The target was a bacterial dinitrogenase iron-molybdenum cofactor biosynthesis domain-containing protein.

Target sequence: MNKSPTSLISHISWGRMEVTNNGETYQFKDCKVWPGGAKEWDWRLTGTRHQPGIQPADIEEILAQGIEFIVLSRGMQLMLQTCPETEELLRQSGIEYYIGHTKLAVDLFNSLMKQGKKVGGIFHSTC

Starting minibinder sequence: QNYEDEEGAIKVIKIMIRNAKNPEDYLEALIFLLKYGDIDDKKTQKLMKEIIKKFFEAIKKEKQ

Predicted structure:
């Protein structure tokens, strides 16, 4: 039986996330995740900081996967913000989004993925 | 709940319910509610009742 590619976040704790797709598990501190894929999120590449937060450039790769919903984590202590420009990009693209604590973002991501939604996520597992 | 407030958990539950289709989807929303929700809060109790109602509606639909 053919199934759409999926990714599930199989572990979340301070400073460590595990993403499982196709029976393979990958470990990250910060990551970008989409159906069937995951990669390290390196804040240095775009110059992201906790404030003003996640930038459009941080999520472009995820949006390119054709997702219909994206979760943006705020970190385990809610220190990470999301730039207004990033929210505006999402609204203009017609993509639904949730911004919140990393554990809640993880649970929502997994739930939507299991429901068959094309969901992406960008996750920060520390502050 | 120093890392999340009740309003944040309610928002997630509403998203889960909005996108749910199968009985197990509603069960996951209920588990999430019990994990993060304040069961003594009226908003949380209202959502719990809604989830239970939709779960049984989904059960009936699956038997068709």
């Amino acid at each position: 039986m053919n199934k759409s590619p999926t990714s599930l976040i199989s572990h979340i704790s301070w400073g460590r996330m595990e993403v499982t797709n196709n029976g393979e598990t990958y470990q990250f501190k910060d990551c970008k995740v989409w159906p069937g894929g995951a990669k390290e999120w390196d804040w240095r590449l775009t110059g992201t900081r906790h404030q003003p937060g996640i930038q459009p450039a941080d999520i472009e790769e995820i949006l390119a996967q054709g997702i219909e919903f994206i979760v943006l984590s705020r970190g385990m202590q809610l220190m990470l913000q999301t730039c207004p420009e990033t929210e505006e990009l999402l609204r203009q693209s017609g993509i639904e989004y949730y911004i919140g604590h990393t554990k809640l973002a993880v649970d929502l991501f997994n739930s939507l993925m299991k429901q068959g939604k094309k969901v992406g996520g960008i996750f920060h597992s520390t502050c | 709940q120093n890392y999340e407030d009740e309003e944040g958990a309610i928002k997630v539950i509403k998203i889960m319910i909005r996108n749910a289709k199968n009985p197990e989807d509603y069960l996951e929303a209920l588990i999430f509610l019990l994990k993060y929700g304040d069961i003594d809060d009226k908003k949380t109790q209202k959502l719990m009742k809604e989830i239970i109602k939709k779960f049984f509606e989904a059960i009936k639909k699956e038997k068709q």

All structures and outcomes reported here were computed from a structural model and remain unverified by measurement.

## Mutant 1

Modelling placed E4I/I15E/K35M/Y36R far below the starting design, which was retained. In the binder's first helix, Ile15 had rested against target Phe69, Tyr98 and Leu108, while Glu4 had touched target Leu104. In the second, Tyr36 had hydrogen-bonded to target Asp107, and Lys35 had lacked a stable partner. The mutant could not be placed reliably. A carboxylate at position 15 probably suited the hydrophobic patch poorly, although the four effects could not be separated.

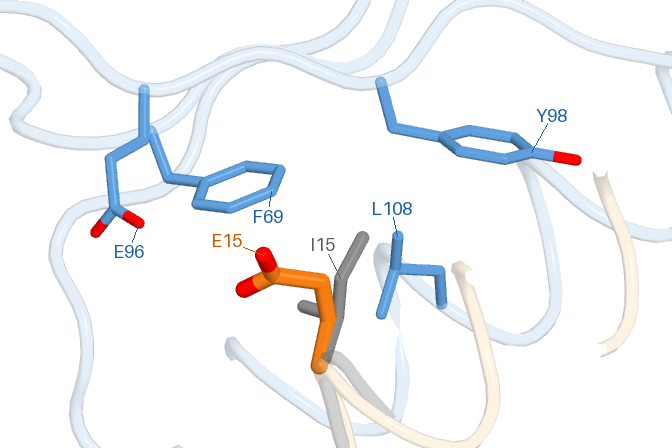
I15E overlaid on the earlier pose, with the old side chain in gray, the new in orange, and target Phe69, Glu96, Tyr98 and Leu108 in blue. The close-ups each come from a single predicted structure, whose polar contacts are dashed; the description keeps to bonds found in a majority of the models.

## Mutant 2

The D25E variant showed essentially unchanged predicted binding and was not kept. Both acids, on the second helix, lay against target Gln115, so the extra methylene apparently added little. Elsewhere, binder Met16 lost contact with target Ser111.

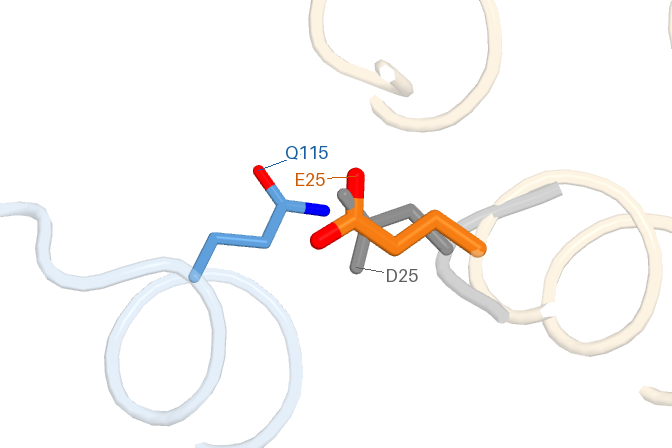
D25E beside target Gln115.

## Mutant 3

Changing the binder by E4W had no net effect on modelled binding, and the starting design stood. Glu4, early in the first helix, had touched target Leu104, whereas tryptophan found no lasting partner despite its large ring. The original contact therefore seemed to contribute little.

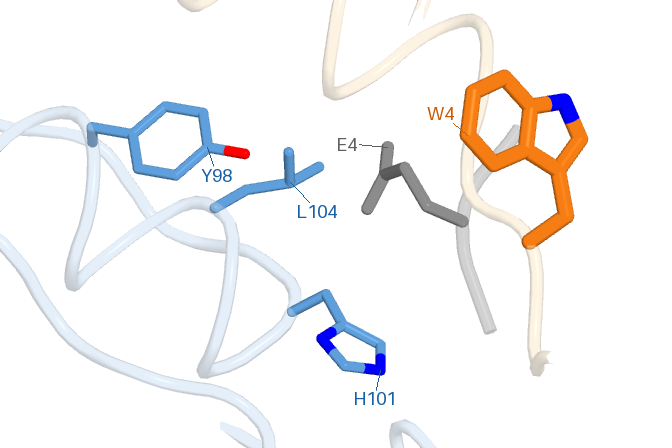
E4W with target Tyr98, His101 and Leu104.

## Mutant 4

The A20K mutant looked like a step backward in the predictions and was discarded. Ala20, in a binder loop, had only grazed target Gln115. Lysine made fuller contact there, and binder Tyr36 settled against target Asp107. However, binder Lys11 and Ile15 both lost target Tyr98, and binder Asn19 lost target Leu112. The gains apparently did not repay the loss of packing along the first helix.

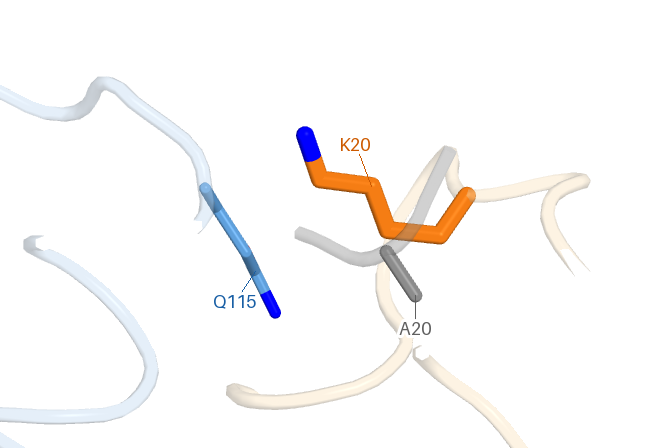
A20K next to target Gln115.

## Mutant 5

The calculations ranked Y3L/I15E far below the starting design, and neither substitution was kept. Binder Tyr3 had lain against target His101, and Ile15 against the hydrophobic patch, but the mutant had no well-defined binding mode. This second poor result with I15E strengthened the suspicion that burying a charge there was costly, without excluding a contribution from Y3L.

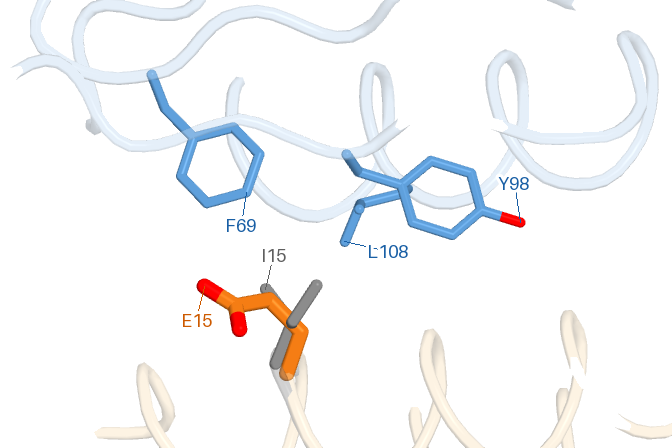
I15E with target Phe69, Tyr98 and Leu108.

## Mutant 6

The G8S/I15Q variant showed greatly reduced predicted binding and was set aside. Gly8, on the binder's first helix, had made only glancing contact with target Tyr98 and Leu104. No reliable complex emerged after the substitutions. Glutamine is polar but neutral, so lost hydrophobicity at position 15 may have been damaging even without a charge, although serine at position 8 could also have interfered.

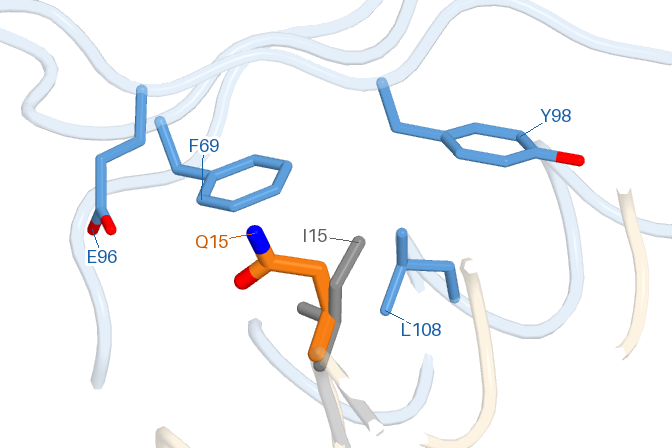
I15Q with target Phe69, Glu96, Tyr98 and Leu108.

## Mutant 7

Introducing E4R/K11V/V12Q/K35E severely impaired modelled binding, leaving the starting design in place. Binder Val12 had sat among target Tyr98, Leu104 and Leu108, with binder Lys11 also leaning on Tyr98. The mutant's position on the target was unresolved. A longer, polar side chain at position 12 plausibly disturbed this nonpolar cluster, but its effect was not isolated.

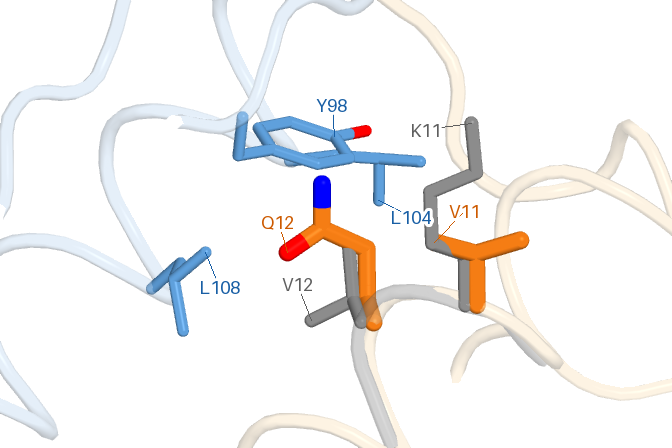
V12Q and K11V overlaid on the earlier pose, with target Tyr98, Leu104 and Leu108.

## Mutant 8

The I15R/K35E mutant appeared to be a large step backward in the model and was dropped. It yielded no dependable arrangement on the target. Because binder Lys35 had made no persistent contact, replacement of Ile15 was the likelier cause. Acidic, neutral polar and basic residues at position 15 had now all accompanied large losses, though always alongside other substitutions.

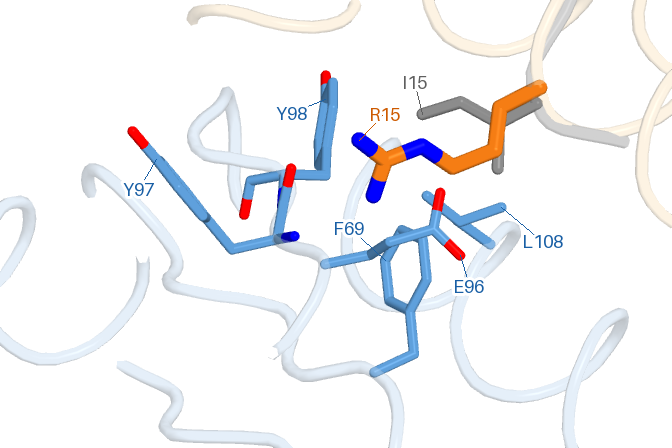
I15R superimposed on the earlier pose, with target Phe69, Glu96, Tyr97, Tyr98 and Leu108.

## Mutant 9

Modelling placed D5I above the starting design, making it the best design so far. Asp5, on the first helix, had lacked a stable partner, whereas isoleucine packed against target His101 in place of binder Tyr3. Binder Glu4 also gained contact with target Leu78. The branched hydrocarbon probably offered the histidine ring a better packing surface than a short, strongly hydrated acid had.

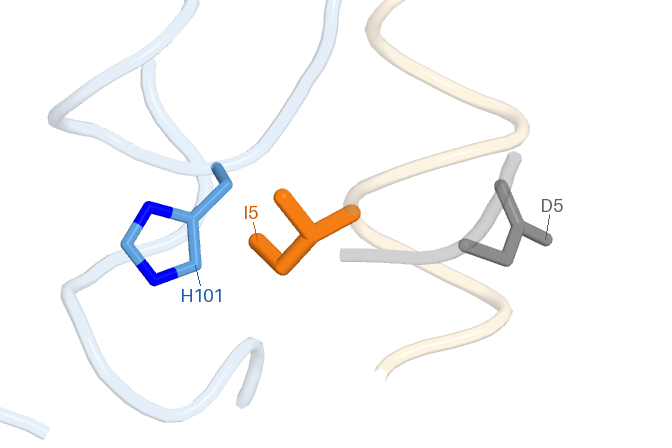
D5I beside target His101.

## Mutant 10

The M16R variant showed reduced predicted binding relative to the D5I design, so methionine was retained. From the first helix, Met16 had packed against target Leu108 and Ser111. Arginine formed a salt bridge with target Asp107, a hydrogen bond to Ser111 and a backbone hydrogen bond to Gln115, but gave up Leu108. Binder Asn19 also lost target Leu112 and Lys117. The new polar bonds, which must compete with water, seemingly failed to offset these losses.

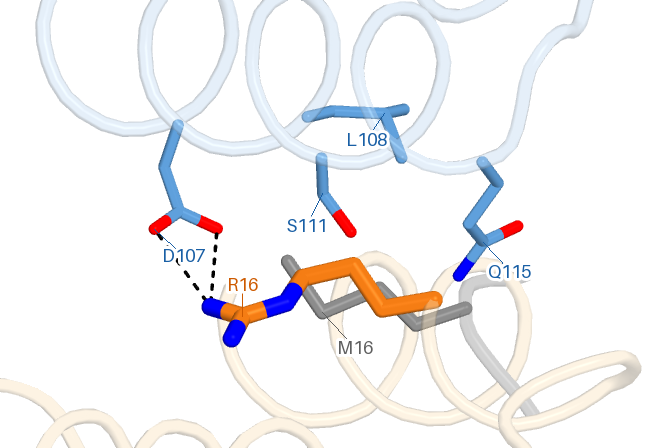
M16R with target Asp107, Leu108, Ser111 and Gln115.

## Mutant 11

Altering the binder by V12D/A20N/E28K/Y36L sharply impaired computed binding, and the D5I design stood. No trustworthy placement was obtained. V12D put a charge where valine had met target Tyr98 and Leu108, E28K reversed the charge that had paired with target Lys114, and Y36L removed the hydroxyl bonded to target Asp107. Any of these could have contributed, as could A20N in the loop near target Gln115.

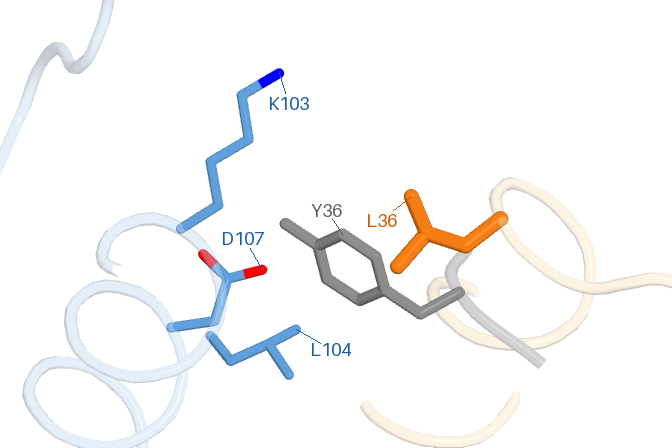
Y36L overlaid on the earlier pose, with target Lys103, Leu104 and Asp107.

## Mutant 12

The G8Q/N19S mutant emerged as a large predicted improvement and, with D5I retained, became the best design so far. Where Gly8 had scarcely reached the target, glutamine hydrogen-bonded to target Tyr98. Asn19 had packed against target Leu112 and bonded to Lys117, whereas the shorter serine only brushed Gln115 and Lys117. Binder Glu4 gained a salt bridge with target Arg74, while binder Tyr36 lost its bond to target Asp107. The contacts suggested a useful role for Gln8, but neither substitution was tested alone.

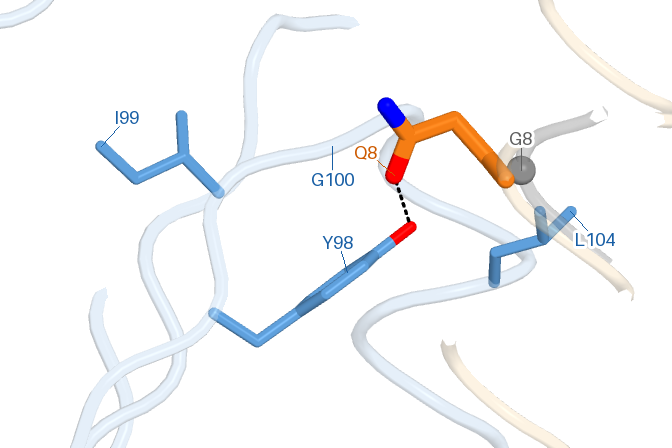
G8Q with target Tyr98, Ile99, Gly100 and Leu104.

## Mutant 13

The calculations put V12A/L34F/Y36H/F55L above the best design so far, and all four substitutions were carried forward. Binder Ala12 kept valine's contact with target Tyr98 but not Leu108. His36 preserved tyrosine's packing against target Leu104, added Lys103 and restored the hydrogen bond to Asp107. Positions 34 and 55, in the second and third helices, had no consistent target contact before or after.

Elsewhere, binder Ile5 moved from target His101 to Leu78, Gln8 gained a backbone hydrogen bond with target Tyr98, and Ile15 reached target Leu112, while Glu28 lost its salt bridge to target Lys114. The smaller alanine may have let the first helix settle differently, although no single substitution could be credited.

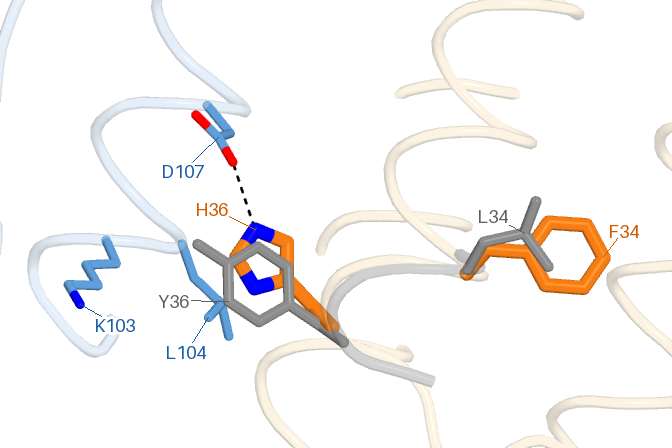
Y36H and L34F, with target Lys103, Leu104 and Asp107.

## Mutant 14

The H36Y reversion showed about the same predicted binding, so histidine stayed. Tyrosine likewise packed against target Lys103 and Leu104 and bonded to Asp107, adding packing on Asp107 and a hydrogen bond to the Lys103 backbone. Binder Met16 gained a backbone bond with target Gln115, while binder Glu4 lost target Leu78. Either polar aromatic ring seemed adequate, suggesting that Y36H alone did not explain the preceding gain.

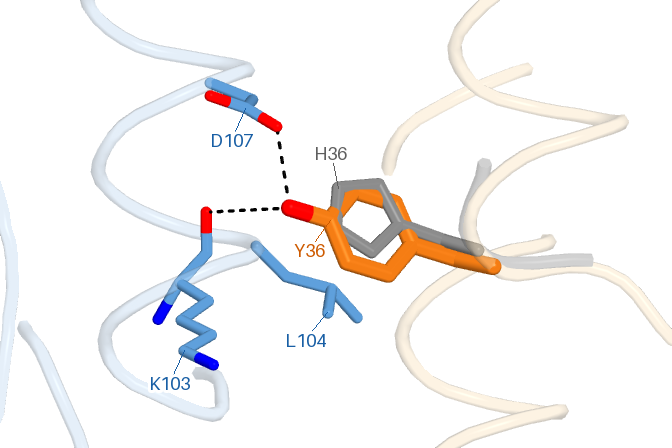
H36Y with target Lys103, Leu104 and Asp107.

## Mutant 15

Introducing Q1R/R18A/A20S/E28Q greatly impaired modelled binding, and the set was rejected. Replacing binder Arg18 removed its salt bridge with target Glu96, and Arg1 lacked glutamine's faint contact with target Leu78. The binder also shifted: position 20 now skimmed target Leu78 instead of Gln115, and position 28 target Ile99 instead of Ser111 and Lys114. The salt bridge may have helped hold the first helix in register, though R18A was not examined separately.

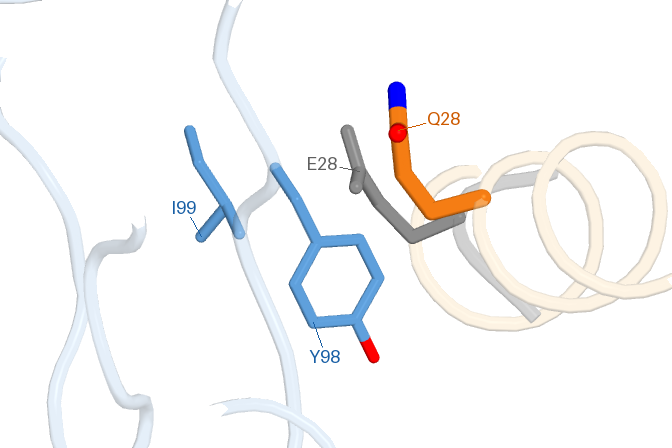
E28Q with target Tyr98 and Ile99, the previous binder being overlaid on the new pose.

## Mutant 16

On balance, the I15F/E28D mutant looked neutral in the predictions and was not adopted. Phenylalanine preserved isoleucine's contacts with target Phe69, Tyr98 and Leu108, though not Leu112. Asp28 formed a salt bridge with target Lys114, which glutamate had only grazed. Unless the two effects cancelled, position 15 appeared to accept a larger side chain provided it remained hydrophobic.

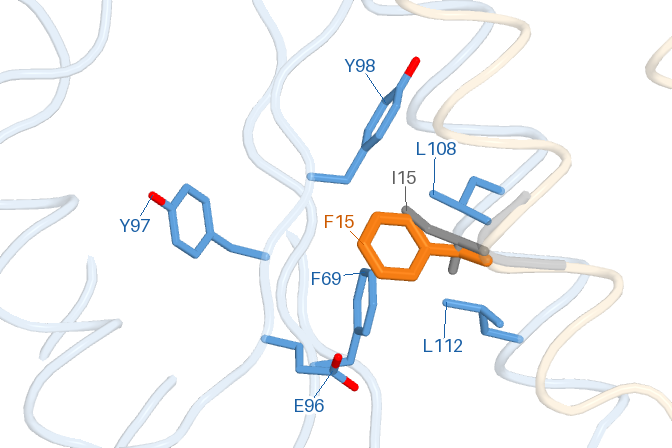
I15F with target Phe69, Glu96, Tyr97, Tyr98, Leu108 and Leu112.

## Mutant 17

Modelling placed S19T level with the best design so far, and serine was retained. Threonine kept serine's hydrogen bond to target Gln115 and, with its extra methyl group, also packed against Leu112 and Lys117. Meanwhile, binder Ile15 lost target Leu112 and binder Met16 lost target Ser111, so packing seemed merely to have been redistributed.

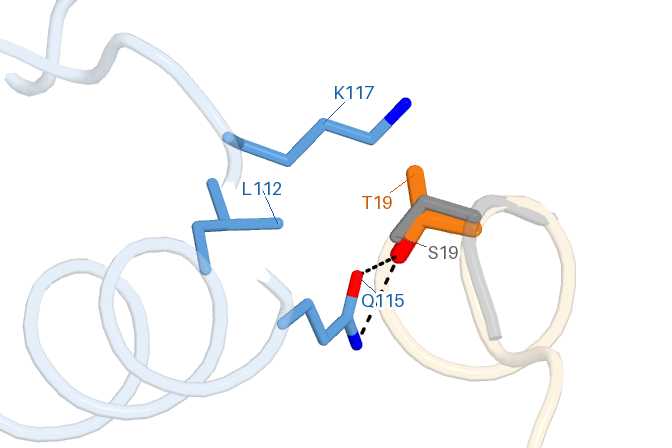
S19T with target Leu112, Gln115 and Lys117.

## Mutant 18

The E4V/Q8F/A12Y/S19Y variant showed much weaker predicted binding and was discarded. It could not be positioned with confidence. The substitutions removed the Glu4 carboxylate that had paired with target Arg74, the Gln8 amide bonded to the backbone of target His101, and the small Ser19 side chain bonded to target Gln115. Tyrosine also replaced the compact Ala12 against target Tyr98. Crowding by three aromatic rings and loss of polar bonds were both plausible causes.

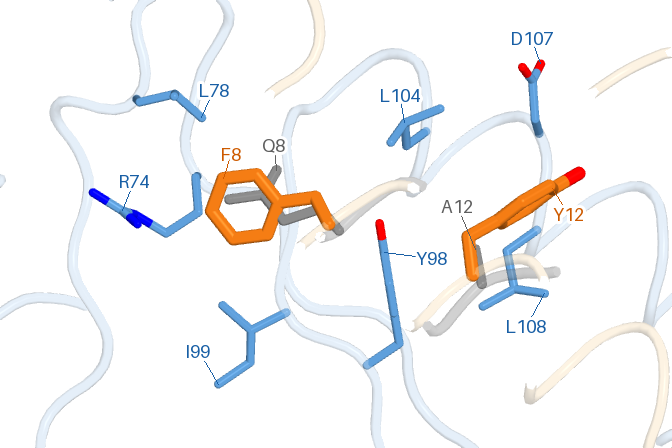
Q8F and A12Y overlaid on the earlier pose, with target Arg74, Leu78, Tyr98, Ile99, Leu104, Asp107 and Leu108.

## The resulting design and the target's preferences

The best design overall was mutant 13, which carried D5I/G8Q/V12A/N19S/L34F/Y36H/F55L. It was predicted to bind far better than the starting design, with a confidently modelled interface.

Final sequence: QNYEIEEQAIKAIKIMIRSAKNPEDYLEALIFLFKHGDIDDKKTQKLMKEIIKKLFEAIKKEKQ

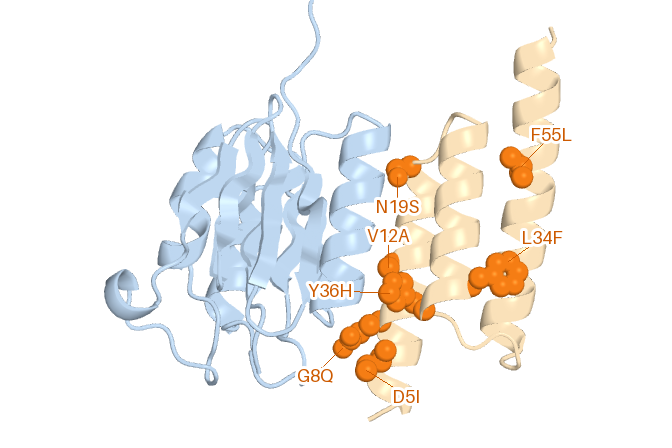
The final complex, with the target in pale blue, the binder in pale orange and side chains differing from the start as orange spheres.

The predictions favored a first helix that covered target Phe69, Tyr98, Leu108 and Leu112 with nonpolar side chains: isoleucine or phenylalanine at binder position 15, methionine at 16 and a small residue at 12. Isoleucine at position 5, near target Leu78 and His101, gave the only gain traced to a single substitution. Polar contacts surrounded this core, with binder Gln8 bonding to target Tyr98 and His101, serine or threonine at 19 to target Gln115, and binder Glu4 and Arg18 pairing with target Arg74 and Glu96, respectively.

On the second helix, the favored design set Phe32 against target Leu104 and Asp107, and offered that aspartate both Lys35 and a hydrogen-bonding ring, histidine or tyrosine, at position 36.

The predictions disfavored arginine at binder position 16 and lysine at 20, which each gained contacts at the expense of first-helix packing. On the evidence of combined substitutions, they also argued against polar or charged residues at 12 and 15, loss of Arg18, and bulky aromatics placed together at 8, 12 and 19.